An arginine on a strand of the target, an Activator of Hsp90 ATPase-like protein from Actinomycetes, met the starting antibody Fv in two ways, pairing with an aspartate and lying against a methionine. Every structure here was modelled, so each effect on binding should be read as a prediction rather than a measurement.

Target sequence: MSSKQWKVHFKSAPSEVYRALSTPLGRSRFWAESAKETDGVIHFVLPGERTDDSPIEKAVKDRVYAVRYFGRLLTFFITLDEESNGTDLTLAYEAPDIQDPAAIEADAATWVSLLLRLKASVDFGVDLRNHDNTRTTHYADGV

Starting Fv: VH: QVQLKESGPGLVAPSQSLSITCTVSGFSLTGYAVHWVRQPPGKGLEWLGVIKPAGSKYYNSALMSRLSINRDNSKSQVFLKLNSLQTDDTAIYYCARYLSIEDEALAYWGQGTLVTVSA VL: DIQMTQSPASLSASVGETVTITCRASENVMDLLAWYQHKQGKSPQLLVYNANELEEGVPSRFSGSGSGTQFSLKINSLQPEDFGSYYCQHYLKAPYTFGGGTKLEIK

Residues are numbered sequentially along each chain, not by an antibody numbering scheme. Each variant was built on the running best, initially the starting Fv, and compared with it.

## Variant 1: heavy-chain 58

Heavy-chain p.Tyr58His replaced a CDR-H2 ring that rested on the target's Leu73. Predicted binding was greatly reduced. The model could not place the antibody reliably, so the new contacts were unknown. The smaller, more polar histidine may have covered the leucine poorly.

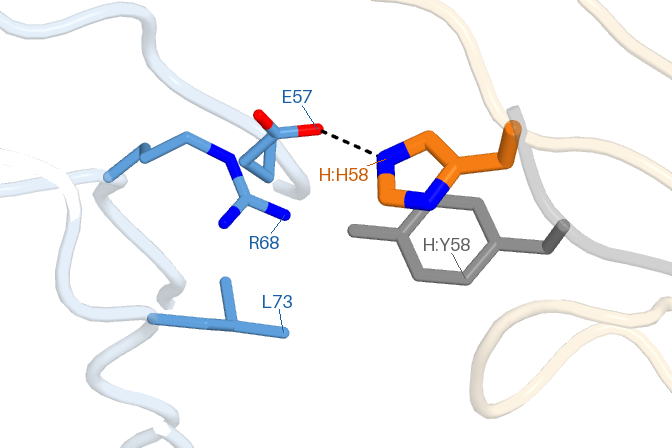
Heavy-chain p.Tyr58His near Glu57, Arg68 and Leu73, with the old side chain gray, the new one orange and target residues blue. Each close-up shows one of several predicted models, with close polar atoms joined by dashes; the text goes by what most predictions agree on, which may be fewer bonds.

## Variant 2: heavy-chain 56, light-chain 31

Heavy-chain p.Ser56Thr altered a hydrogen-bond partner of the target's Glu57 and Arg68, while light-chain p.Asp31Asn neutralized a salt-bridge partner of its Arg63. The pair was predicted to destabilize the complex severely, leaving no trustworthy pose. Asparagine cannot form a salt bridge and threonine adds a branch, but either change could have been responsible.

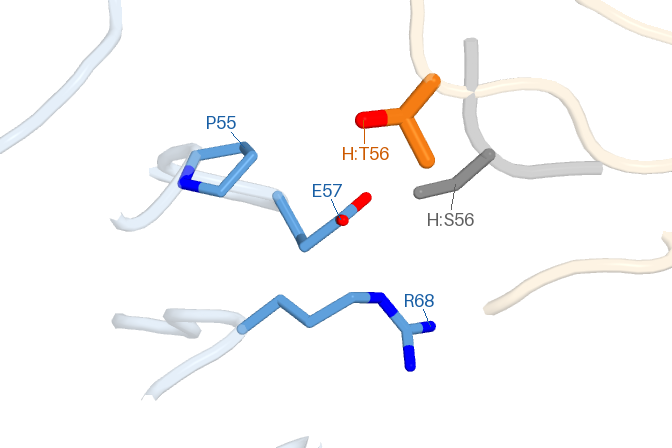
Heavy-chain p.Ser56Thr with target Pro55, Glu57 and Arg68.

## Variant 3: heavy-chain 54, light-chain 93

Heavy-chain p.Ala54Ser came with light-chain p.Lys93Arg. The alanine had touched the target's Pro55, and the lysine had lain against its Phe77. This variant came out far behind in the prediction, with its docking uncertain. A hydroxyl or a broad guanidinium group may have suited these nonpolar contacts badly.

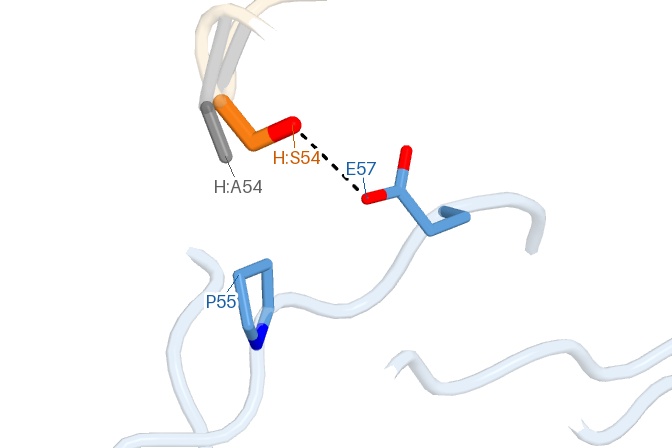
Heavy-chain p.Ala54Ser with target Pro55 and Glu57.

## Variant 4: light-chain 30

Light-chain p.Met30Leu changed a CDR-L1 residue nestled against the target's Arg63, Val64 and Phe77. The swap was predicted to impair binding heavily, and no dependable arrangement emerged. Both side chains are hydrophobic, so methionine's reach and unbranched flexibility probably mattered.

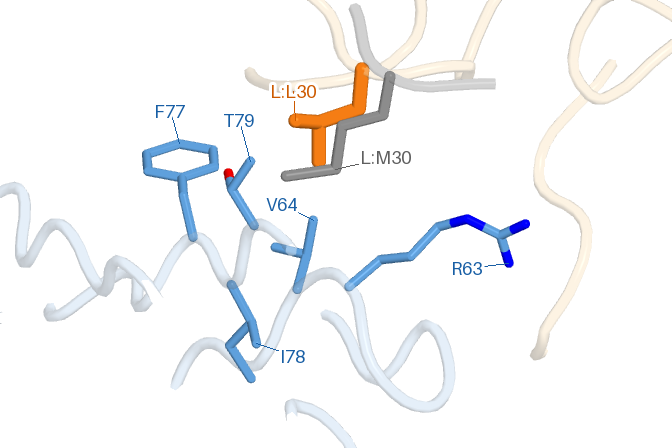
Light-chain p.Met30Leu with target Arg63, Val64 and Phe77.

## Variant 5: light-chain 30 and 92

Light-chain p.Met30Leu returned alongside light-chain p.Leu92Phe, so both swaps affected residues touching the target's Phe77. The modelled interface deteriorated sharply, and the pose was unresolved. Aromatic rings can stack, but phenylalanine did not rescue the methionine swap, and its own effect remained unknown.

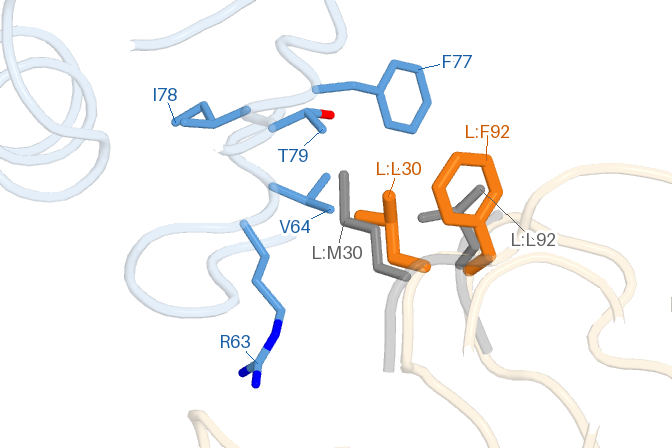
Light-chain p.Met30Leu and p.Leu92Phe with target Arg63, Val64 and Phe77.

## Variant 6: heavy-chain 102, light-chain 30

Heavy-chain p.Glu102Lys reversed a CDR-H3 charge that grazed the target's Ala59, Val60 and Lys61. Light-chain p.Met30Val shortened the residue against its Arg63, Val64 and Phe77. Predicted binding fell steeply, without a credible docking. Repulsion from Lys61 and lost hydrophobic reach were both plausible causes.

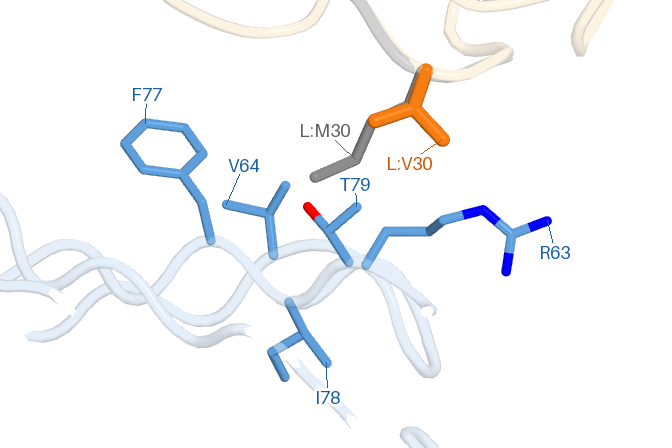
Light-chain p.Met30Val, laid onto the earlier design's pose, with target Arg63, Val64 and Phe77.

## Variant 7: light-chain 31

Light-chain p.Asp31Arg replaced the aspartate paired with the target's Arg63. It was predicted to destabilize the complex greatly. Although the geometry was unreliable, a likely explanation was that an attraction had become a repulsion between arginines.

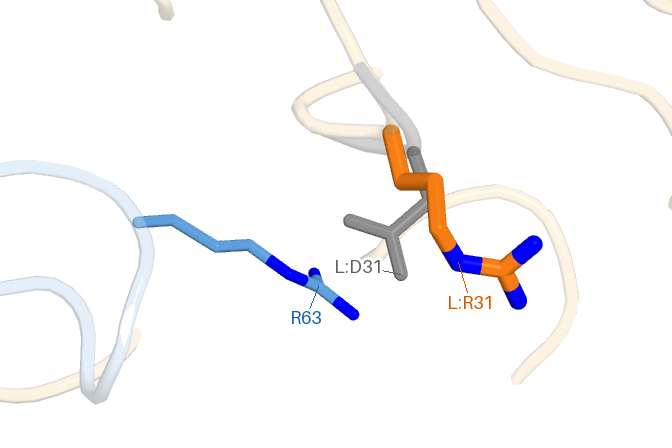
Light-chain p.Asp31Arg with target Arg63.

## Variant 8: heavy-chain 102

Heavy-chain p.Glu102Tyr put a ring where glutamate had brushed the target's Ala59, Val60 and Lys61. The variant came out behind in the prediction. Tyrosine settled against Lys61, but light-chain Met30 lost contact with the target's Val64. The new packing apparently did not repay that loss and the removal of a negative charge near a lysine.

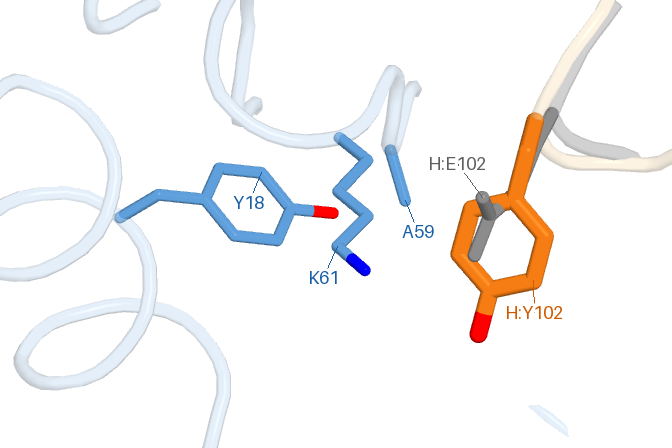
Heavy-chain p.Glu102Tyr with target Tyr18, Ala59 and Lys61.

## Variant 9: light-chain 31

Light-chain p.Asp31Tyr offered the target's Arg63 an aromatic ring in place of its salt-bridge partner. Predicted binding was much reduced, and the antibody's placement was doubtful. Every variant that removed this aspartate fared badly, whether the replacement was neutral or positive, suggesting that the negative charge itself mattered.

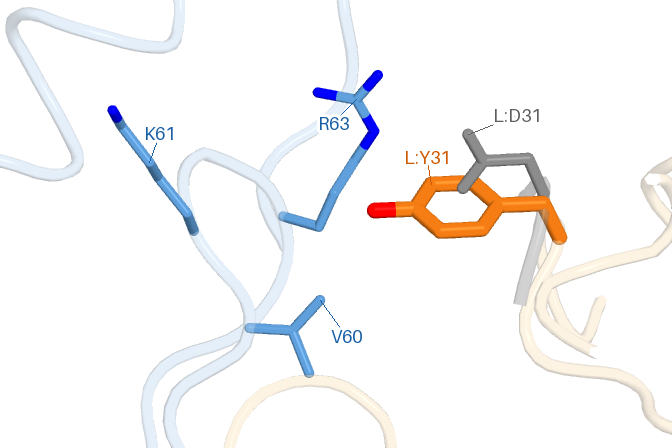
Light-chain p.Asp31Tyr with target Val60, Lys61 and Arg63.

## Variant 10: heavy-chain 104, light-chain 32

Heavy-chain p.Glu104Leu removed a glutamate that lay along the target's Lys58 and formed a salt bridge with it. Light-chain p.Leu32Ile reshaped a residue in slight contact with its Val60 and Val64. Together they were predicted to impair binding severely, and yielded no reliable pose. The missing salt bridge was a natural suspect, though neither swap was tested alone.

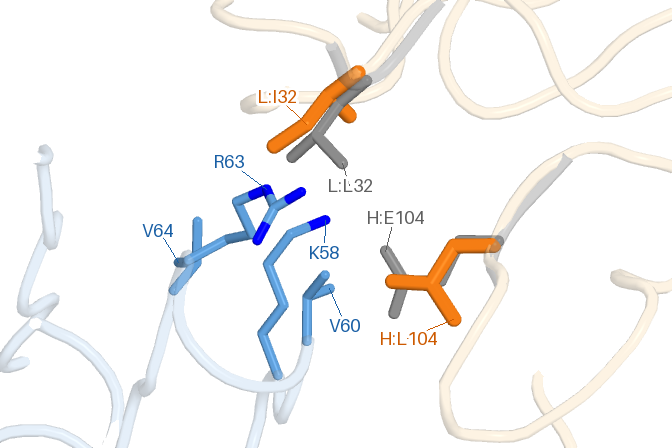
Heavy-chain p.Glu104Leu and light-chain p.Leu32Ile, laid onto the earlier design's pose, with target Lys58, Val60, Arg63 and Val64.

## Variant 11: heavy-chain 101

Heavy-chain p.Ile101Thr made a CDR-H3 residue smaller and more polar where it only skimmed the target's Ala59. Predicted binding was greatly improved, and this variant became the running best.

Threonine was just as marginal to Ala59, so its own contacts did not explain the gain. Elsewhere, heavy-chain Thr30 now packed against and hydrogen-bonded to the target's Asp39, and heavy-chain Glu102 hydrogen-bonded to its Tyr18. The swap may have let the loop, and the antibody with it, settle differently.

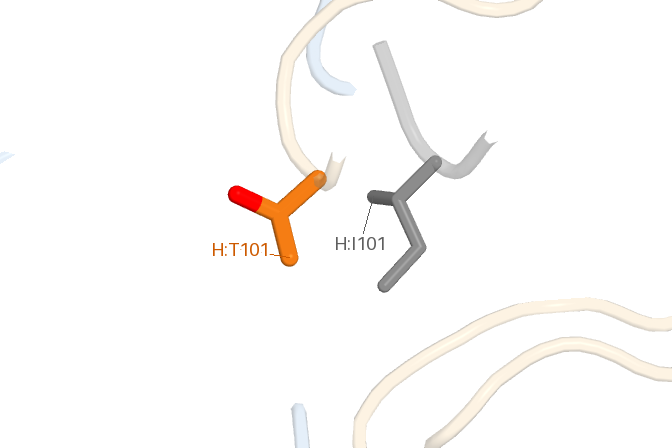
Heavy-chain p.Ile101Thr, with no target residue close enough to be drawn.

## Variant 12: heavy-chain 30, light-chain 50

Heavy-chain p.Thr30Leu removed the hydroxyl bonded to the target's Asp39, and light-chain p.Asn50Asp charged a residue resting on its Arg63. The modelled interface deteriorated. Leucine still touched Asp39 but lacked the hydrogen bond, the new aspartate hardly reached Arg63, and light-chain Glu53 lost its salt bridge to that arginine. Either swap could have caused the setback, but extra acid near Arg63 did not guarantee another ion pair.

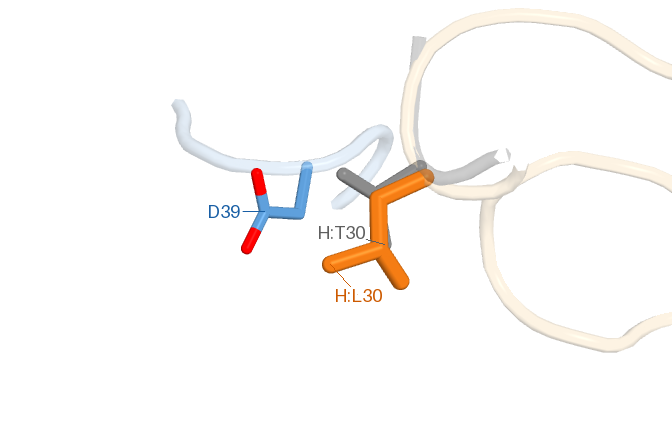
Heavy-chain p.Thr30Leu with target Asp39.

## Variant 13: light-chain 32 and 92

Light-chain p.Leu32Trp enlarged a residue that by now sat against the target's Val60 and Arg63, while light-chain p.Leu92Glu charged one lying on its Phe77. The variant came out far behind in the prediction and could not be docked with confidence. Tryptophan may have crowded the site, and a carboxylate is generally a poor partner for a phenyl ring.

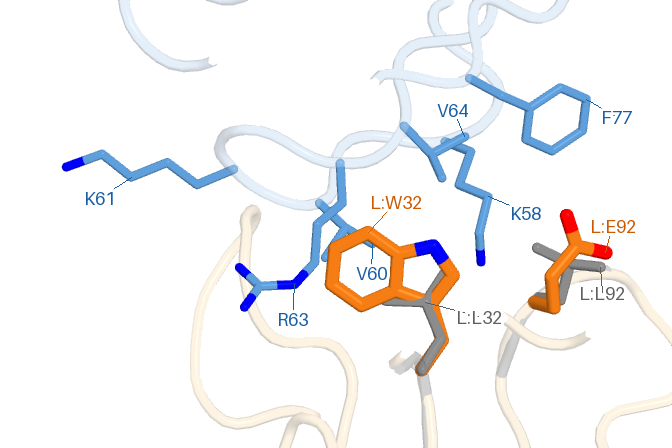
Light-chain p.Leu32Trp and p.Leu92Glu, laid onto the earlier design's pose, with target Val60, Arg63 and Phe77.

## Variant 14: heavy-chain 52 and 103

Heavy-chain p.Lys52Leu replaced a lysine that hydrogen-bonded to the backbone of the target's Glu57 but sat close to its positively charged Lys58. Heavy-chain p.Asp103Glu lengthened a residue just grazing the target's Ala59. The pair was predicted to stabilize the complex, and both swaps entered the running best.

Leucine packed against Glu57, the new glutamate lightly touched Ala59 and Lys61, and heavy-chain Glu104 gained a hydrogen bond to the Ala59 backbone. Relief of repulsion between the lysines may have outweighed the lost bond, although the swaps were not separated.

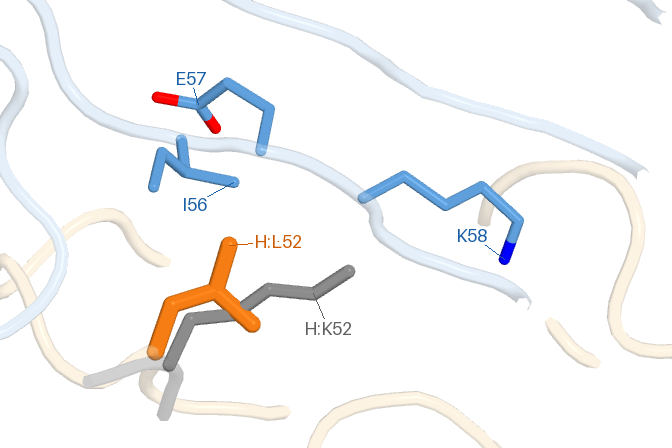
Heavy-chain p.Lys52Leu with target Ile56, Glu57 and Lys58.

## Variant 15: heavy-chain 52

Heavy-chain p.Leu52Val trimmed the side chain lying against the target's Glu57. Predicted binding was essentially unchanged, and the running best kept leucine. Valine made only glancing contact with the target's Ile56 and Glu57, suggesting that close packing here mattered little, perhaps less than the absence of positive charge.

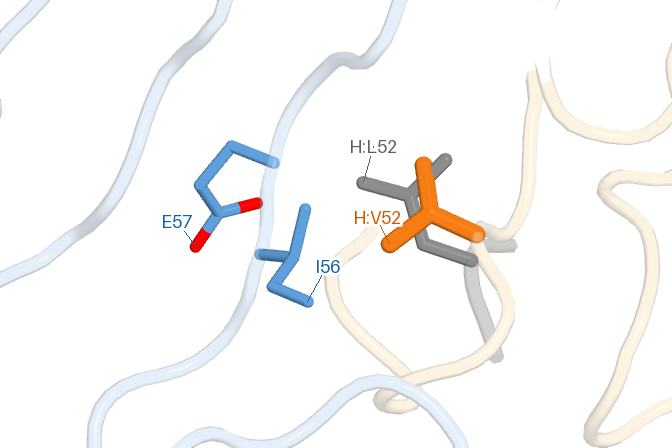
Heavy-chain p.Leu52Val with target Ile56 and Glu57.

## Variant 16: heavy-chain 102, light-chain 96

Heavy-chain p.Glu102Leu replaced a residue that packed against the target's Tyr18 and Lys61, hydrogen-bonding to the former and, backbone to backbone, to the latter. Light-chain p.Tyr96Glu replaced a hydrogen-bond partner of the target's Lys58. Predicted binding was reduced.

Leucine retained only the packing against Lys61. Light-chain Glu96 and heavy-chain Glu103 formed salt bridges with Lys58, and Glu103 gained a backbone bond with the target's Ala59, but heavy-chain Glu104 lost its hold on both residues. The acids seemed to trade partners, perhaps gaining too little to offset the loss at Tyr18.

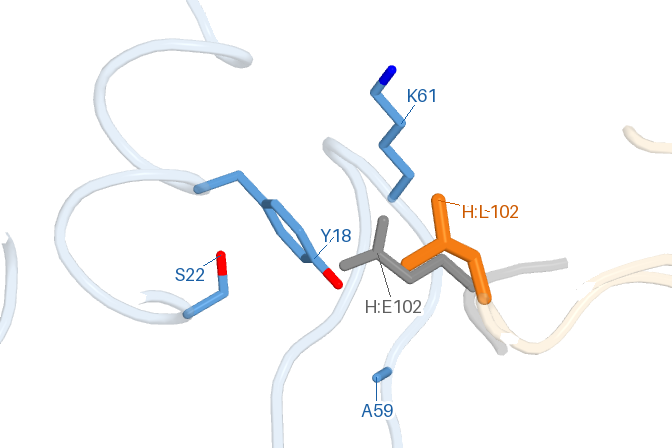
Heavy-chain p.Glu102Leu with target Tyr18, Ala59 and Lys61.

## Variant 17: heavy-chain 102, light-chain 32

Heavy-chain p.Glu102Arg reversed the charge beside the target's Tyr18 and Lys61, and light-chain p.Leu32Asn made a residue against its Arg63 polar. The modelled interface deteriorated drastically, leaving the pose undetermined. Repulsion from Lys61 would also fit the earlier lysine variant, but both carried a second swap.

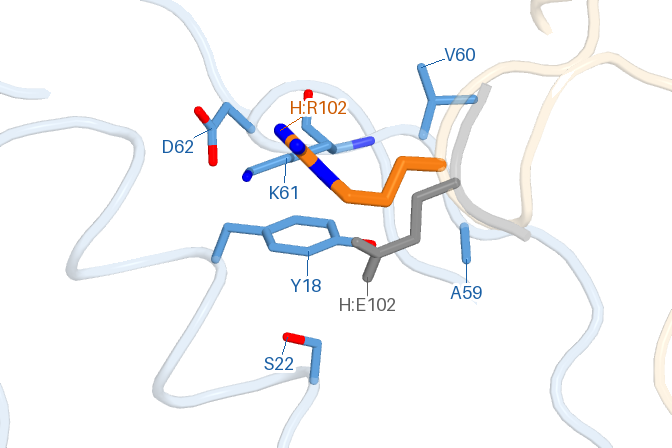
Heavy-chain p.Glu102Arg, laid onto the earlier design's pose, with target Tyr18, Ala59 and Lys61.

## The design and its site

The overall best was variant 14, carrying heavy-chain p.Lys52Leu, p.Ile101Thr and p.Asp103Glu with the light chain unchanged. It came out far ahead of the start in the prediction, with a confidently modelled interface.

Final Fv: VH: QVQLKESGPGLVAPSQSLSITCTVSGFSLTGYAVHWVRQPPGKGLEWLGVILPAGSKYYNSALMSRLSINRDNSKSQVFLKLNSLQTDDTAIYYCARYLSTEEEALAYWGQGTLVTVSA VL: DIQMTQSPASLSASVGETVTITCRASENVMDLLAWYQHKQGKSPQLLVYNANELEEGVPSRFSGSGSGTQFSLKINSLQPEDFGSYYCQHYLKAPYTFGGGTKLEIK

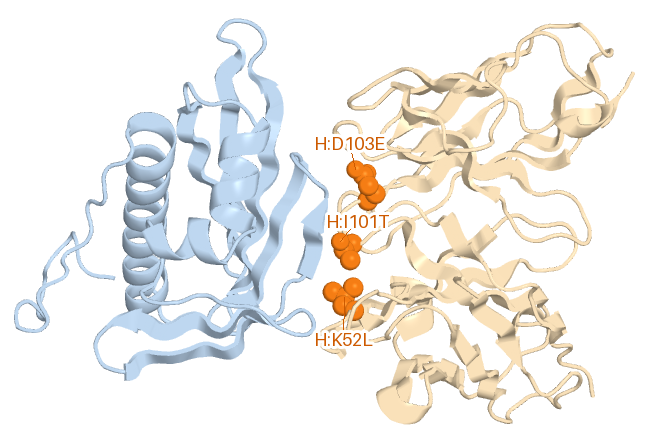
The final complex, with the target pale blue, the binder pale orange and side chains that differ from the start as orange spheres.

The predictions favored well-placed acids facing the target's basic residues. Its Arg63 paired with light-chain Asp31 and Glu53, with light-chain Leu32 and Asn50 packed around it. Its Lys58 paired with heavy-chain Glu104 and hydrogen-bonded to light-chain Tyr96 and the backbone of light-chain Tyr91. Heavy-chain Glu102 engaged the target's Tyr18 and Lys61.

They also favored flexible light-chain Met30 and hydrophobic light-chain Leu92 against the target's Phe77, and little heavy-chain Ala54 against its Pro55. Hydroxyls served its other acids, with heavy-chain Thr30 at Asp39 and heavy-chain Ser56 and Tyr58 at Glu57. Threonine was preferred to isoleucine at heavy-chain 101, and leucine or valine suited heavy-chain 52.

The clearest things to avoid, from single swaps, were leucine at light-chain 30, histidine at heavy-chain 58, tyrosine at heavy-chain 102 and loss of the acid at light-chain 31. More tentatively, the predictions favored keeping positive charge away from the target's Lys58 and Lys61, and preserving existing salt bridges over crowding in further acids.